A binder for this site must cover exposed leucines and aromatic rings while also accommodating the acidic and basic side chains around them. The target is the TPR domain-containing protein annotated as an ancillary SecYEG translocon subunit/cell division coordinator CpoB, from unclassified Deltaproteobacteria. All structures here are models, and all outcomes are predictions from scoring their interfaces, not measurements.

Target sequence: MTRAALQLLIALASLGFMSGCYEGPAPALLSDQTTEAAMAMAQSYHTQADIAVENNDLQSAANAMTELIEALERTSKRQDEVADLVMDASGRLSRILSEEGKLDEALEAVESGLERGGERSKTSLFAGYLWQSRGDILRQQGDDRGAVESHRAAIVIFKRLLDQKPSQKP

Starting minibinder, 65 residues: MRERRLKRLLRLIDRFLESISSDEDPEKVLAVLEEFVRLYARFFGLNDPEDIDFVYNYARKRVSR

Each trial is compared with the parent sequence, the best design so far, which changes only where stated.

## Trial 1: R5Q and F16M

R5Q with F16M is predicted to weaken binding. In the binder's first helix, Gln5 keeps a hydrogen bond to target Asp50 but loses arginine's salt bridge and its bonds to target Gln43 and Thr47. Met16 touches target Leu125, Tyr129 and Phe158, as phenylalanine does. Either the lost charge or the lost ring could matter.

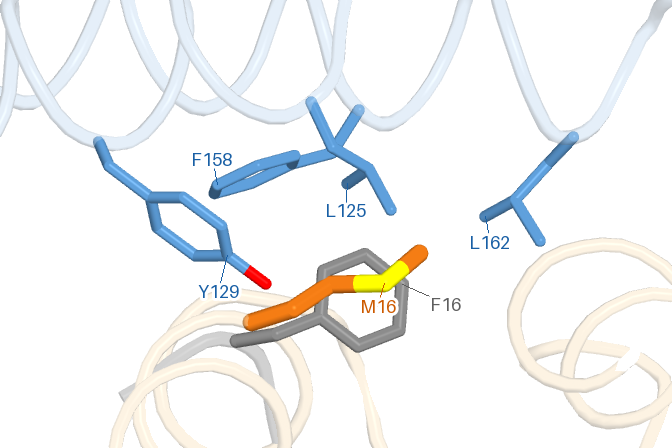
F16M near target Leu125, Tyr129 and Phe158, with the old side chain gray, the new one orange and target residues blue. The close-ups each come from a single predicted structure, whose polar contacts are dashed; the description keeps to bonds found in a majority of the models.

## Trial 2: L12W and V32E

L12W and V32E are expected to hurt badly, and the variant cannot be placed reliably. In the parent, Leu12 rests against target Tyr129, and Val32, in the second helix, against target Leu161 and Leu162. A bulky indole or a carboxylate among leucines could each be disruptive.

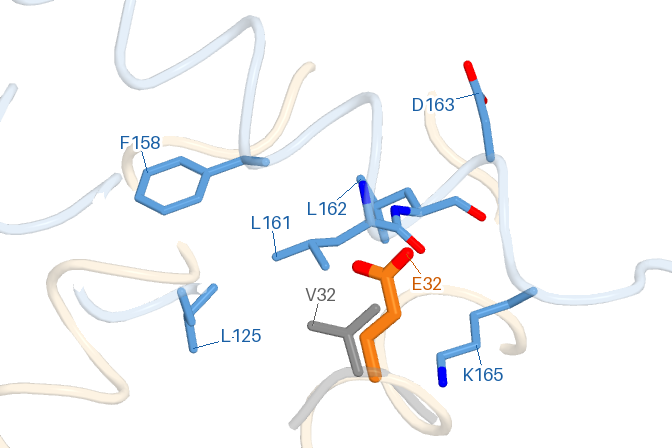
V32E, laid onto the parent's pose, near target Leu125, Leu161 and Leu162.

## Trial 3: R15E and F36Y

Combining R15E and F36Y is computed to be highly unfavorable. Glu15 only grazes target Tyr129 and Gln132, which arginine engages. Binder Tyr36 hydrogen-bonds to target Arg120 and the Leu125 backbone but leaves Tyr129. The new bonds apparently cannot offset the lost packing.

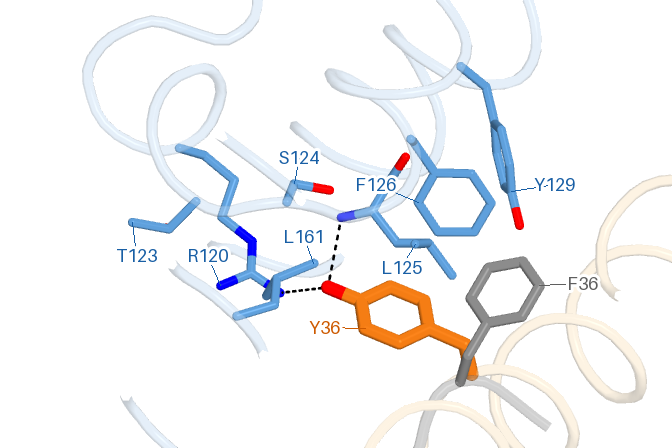
F36Y near target Arg120, Leu125, Phe126 and Tyr129.

## Trial 4: F16Y and F44L

F16Y plus F44L is expected to give a weaker binder. Tyr16 retains its neighbors and adds a hydrogen bond to the backbone of target Phe158. Leu44, in the second helix, gives up phenylalanine's contacts with target His46, Leu85 and Asp88, making it the likelier liability.

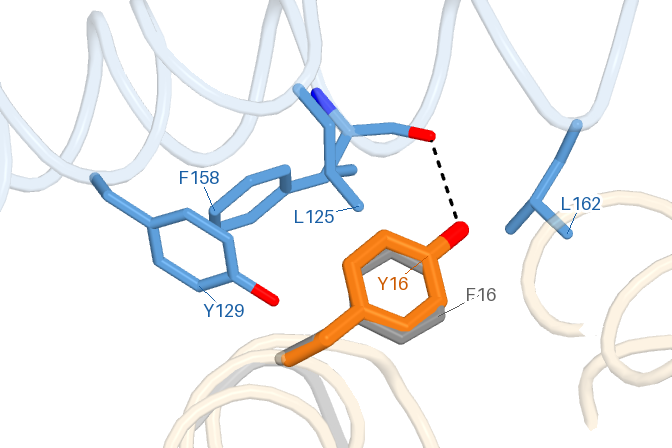
F16Y near target Leu125, Tyr129 and Phe158.

## Trial 5: F16L and F43Q

F16L and F43Q are predicted to destabilize the complex severely. Leu16 keeps the same partners. The parent's Phe43 lies against target Met39, Glu81, Asp84, Leu85 and Phe126, whereas Gln43 merely brushes Met39 and Leu85, and the binder shifts. A polar amide probably suits this partly hydrophobic pocket poorly.

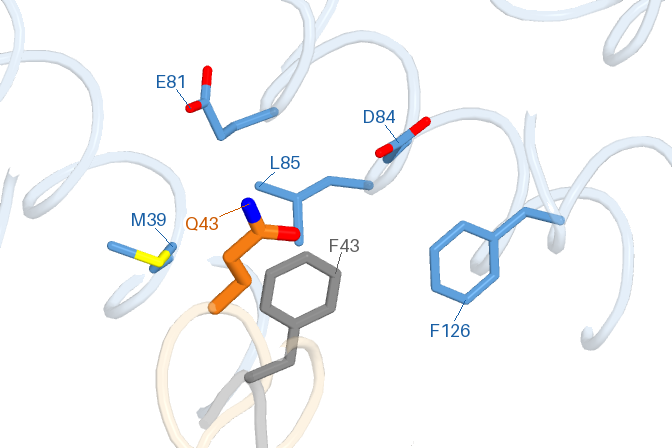
F43Q near target Met39, Leu85 and Phe126.

## Trial 6: E24M and F43I

E24M with F43I is predicted to weaken binding greatly. Met24, in the loop between the helices, adds contact with target Lys159. Ile43 meets target His46 and Leu85 but no longer Met39, Asp84 or Phe126. Hydrophobicity alone seems insufficient, perhaps because this short, branched side chain lacks reach.

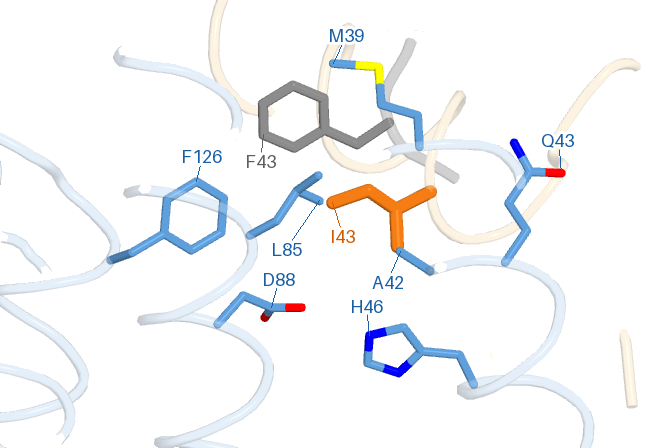
F43I near target His46, Leu85 and Phe126.

## Trial 7: R8L and K28A

R8L and K28A are computed to be unfavorable. Leu8 finds no lasting partner, forfeiting arginine's salt bridge to target Asp88, although a like-charge approach to target Arg92 also disappears. Ala28 hardly reaches target Leu162 and Lys165, which lysine's long chain covers.

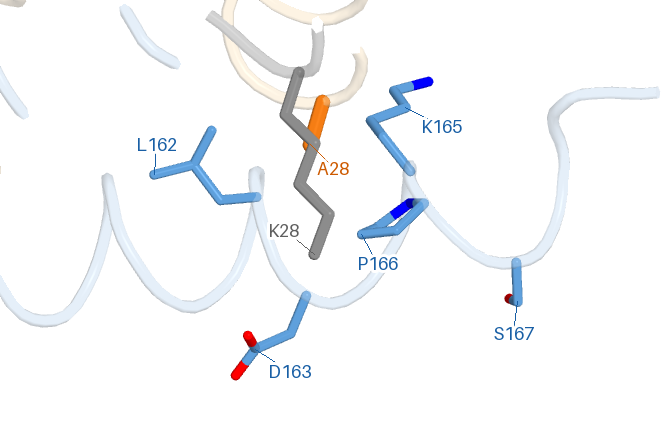
K28A near target Leu162 and Lys165.

## Trial 8: M1V and R65A

M1V and R65A leave predicted binding about the same. Val1 settles against target Thr47, which methionine only skims, and binder position 65 has no persistent contact before or after. The chain ends appear to contribute little.

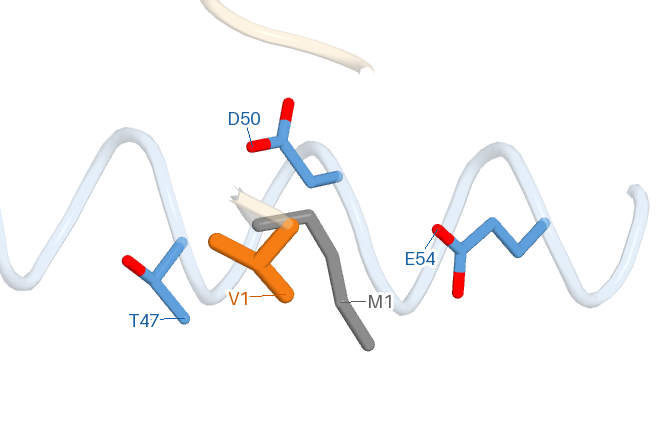
M1V near target Thr47, Asp50 and Glu54.

## Trial 9: F16W and F44L

F16W plus F44L is expected to give a much weaker binder. Trp16 extends its contacts to target Leu162, while Leu44 again abandons target His46, Leu85 and Asp88. Trial 4 shares F44L and loses less, so tryptophan appears less suitable than tyrosine at binder position 16, possibly through crowding.

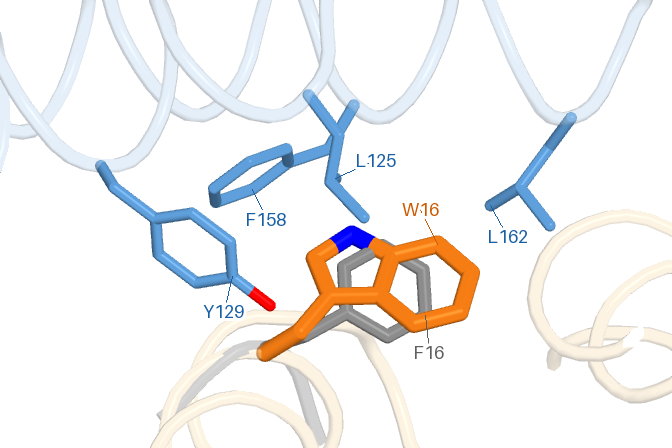
F16W near target Tyr129, Phe158 and Leu162.

## Trial 10: E24F and F43Y

E24F and F43Y are computed to be roughly neutral. Phe24 adds target Lys159 to the existing Leu162 contact. Tyr43 preserves phenylalanine's contacts and hydrogen-bonds to target Asp84. The pocket seems to tolerate a hydroxyl when the ring stays in place.

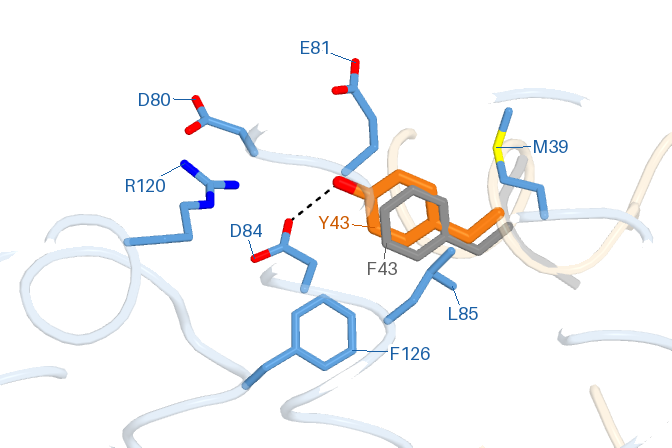
F43Y near target Met39, Asp84, Leu85 and Phe126.

## Trial 11: E24V and G45Y

E24V with G45Y is expected to hurt. Val24 still touches target Leu162, and Tyr45 gains contact with target Gln43, but binder Phe44 loses target Asp88. The contacts give no clear explanation, though replacing a flexible loop glycine might strain the backbone.

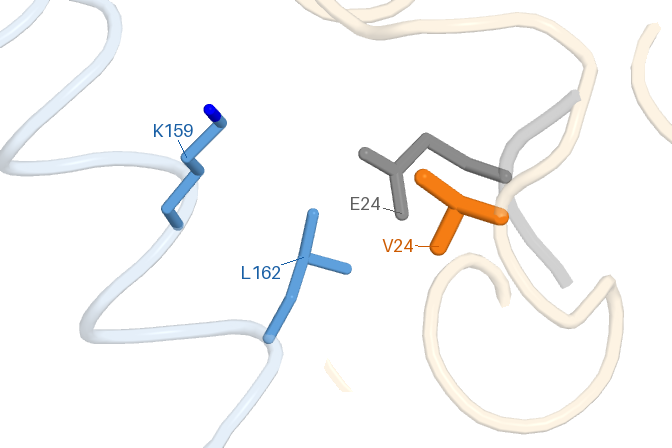
E24V near target Lys159 and Leu162.

## Trial 12: S19D and I20E

S19D and I20E are predicted to destabilize the complex sharply. Asp19, late in the first helix, keeps serine's hydrogen bond to target Gln132 and adds one to His151. Glu20, in the following loop, loses isoleucine's hold on target Phe158 and Leu162, plausibly because a carboxylate prefers water to this nonpolar surface.

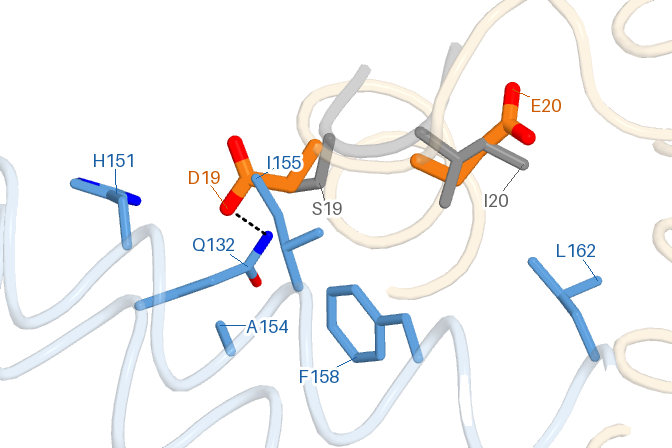
S19D and I20E near target Gln132, His151, Phe158 and Leu162.

## Trial 13: V29N and F36L

V29N and F36L are predicted to weaken binding. Asn29 largely lets go of target Leu162. Leu36 meets target Leu161 instead of Leu125, Phe126 and Tyr129, and the binder moves. Both substitutions thin the second helix's hydrophobic face, which may explain the shift.

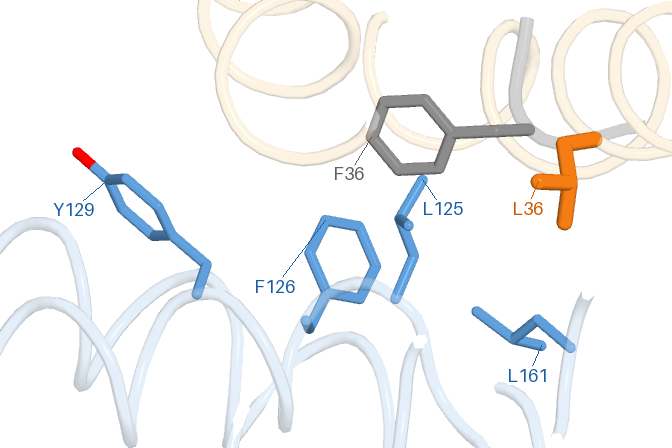
F36L near target Leu125, Phe126, Tyr129 and Leu161.

## Trial 14: I20E and K28R

I20E with K28R is computed to be strongly unfavorable. Arg28 gains a salt bridge to target Asp163 and a hydrogen bond to the Lys165 backbone, but Glu20 again leaves target Phe158 and Leu162. The resemblance to trial 12 points to I20E, without isolating it.

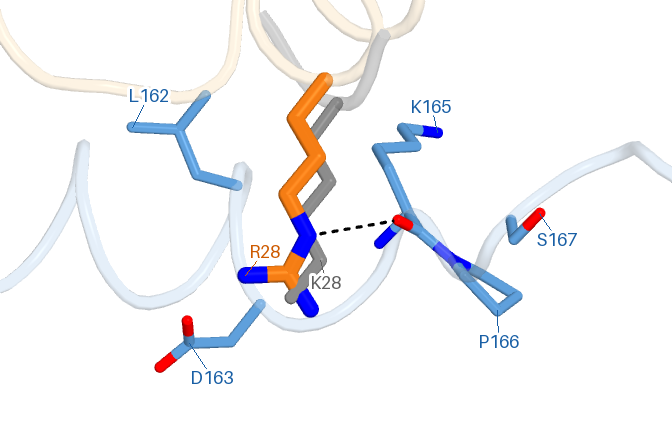
K28R near target Leu162, Asp163 and Lys165.

## Trial 15: V29W and F44P

V29W plus F44P is expected to give a far weaker binder, and no dependable arrangement emerges. Tryptophan may be too large where valine meets target Leu162. Proline removes the aromatic ring beside target His46 and could distort the binder's helix.

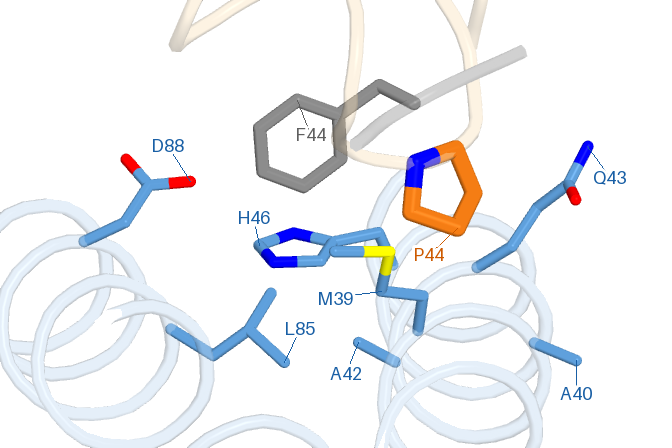
F44P near target His46, Leu85 and Asp88.

## Trial 16: L12H and F43M

L12H and F43M are predicted to stabilize the complex, and this variant becomes the parent sequence. His12 keeps leucine's packing and backbone hydrogen bond with target Tyr129. Met43 retains target Asp84, Leu85 and Phe126, perhaps because its flexible chain reaches where isoleucine cannot. Binder Arg8 gains a salt bridge to target Asp50 as Arg5 loses its own. Neither substitution can be credited alone.

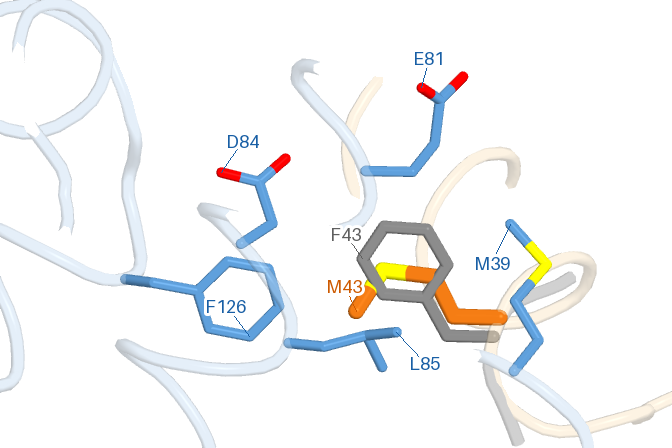
F43M near target Asp84, Leu85 and Phe126.

## Trial 17: S19A and F44H

S19A and F44H are predicted to strengthen binding further, and both are carried forward. Ala19 loses the hydrogen bond to target Gln132 but stays against Phe158. His44 keeps a ring beside target His46 and hydrogen-bonds to Asp88, while losing Leu85. Binder Arg5 regains target Thr47 and Asp50, and Arg4 loses its contacts. A polar ring plausibly suits this acidic edge, though the substitutions are not tested separately.

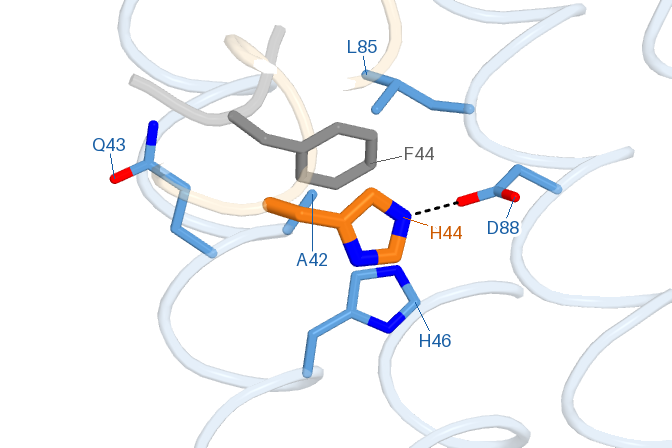
F44H near target His46, Leu85 and Asp88.

## What this target wants

The best design carries L12H, S19A, F43M and F44H and is expected to be a stronger binder than the starting design.

Final sequence: MRERRLKRLLRHIDRFLEAISSDEDPEKVLAVLEEFVRLYARMHGLNDPEDIDFVYNYARKRVSR

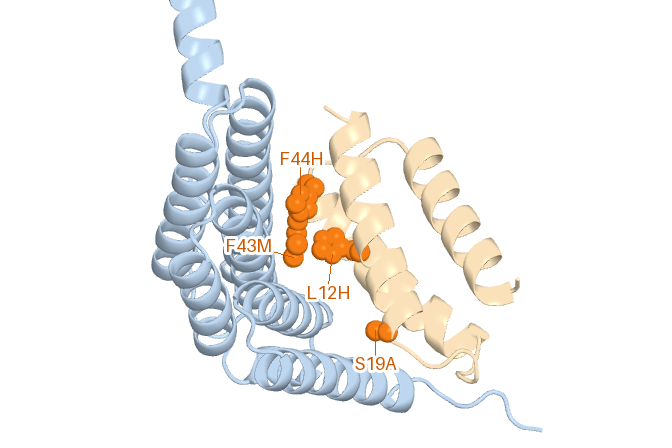
The final complex, with the target pale blue, the binder pale orange and side chains that differ from the start as orange spheres.

The predictions favor a hydrophobic face of binder Phe16, Ile20, Val29, Val32 and Phe36 over target Leu125, Phe126, Tyr129, Phe158, Leu161 and Leu162. Binder position 43 appears to need a side chain that reaches target Leu85 and Phe126, such as methionine, phenylalanine or tyrosine. Position 44 favors a ring, with histidine also able to bond to target Asp88.

Around this core, the best model has binder His12 against target Tyr129, a small Ala19 against target Phe158, and a long Lys28 across target Leu162. Binder Arg5 and Arg8 pair with target Asp50, and binder Arg15 with target Asp136.

Because substitutions come in pairs, the cautions are inferences. The predictions discourage acids at binder positions 15, 20 and 32, tryptophan at 12, 16 and 29, glutamine or isoleucine at 43, and leucine or proline at 44. They also argue against trading hydrophobic coverage for extra hydrogen bonds.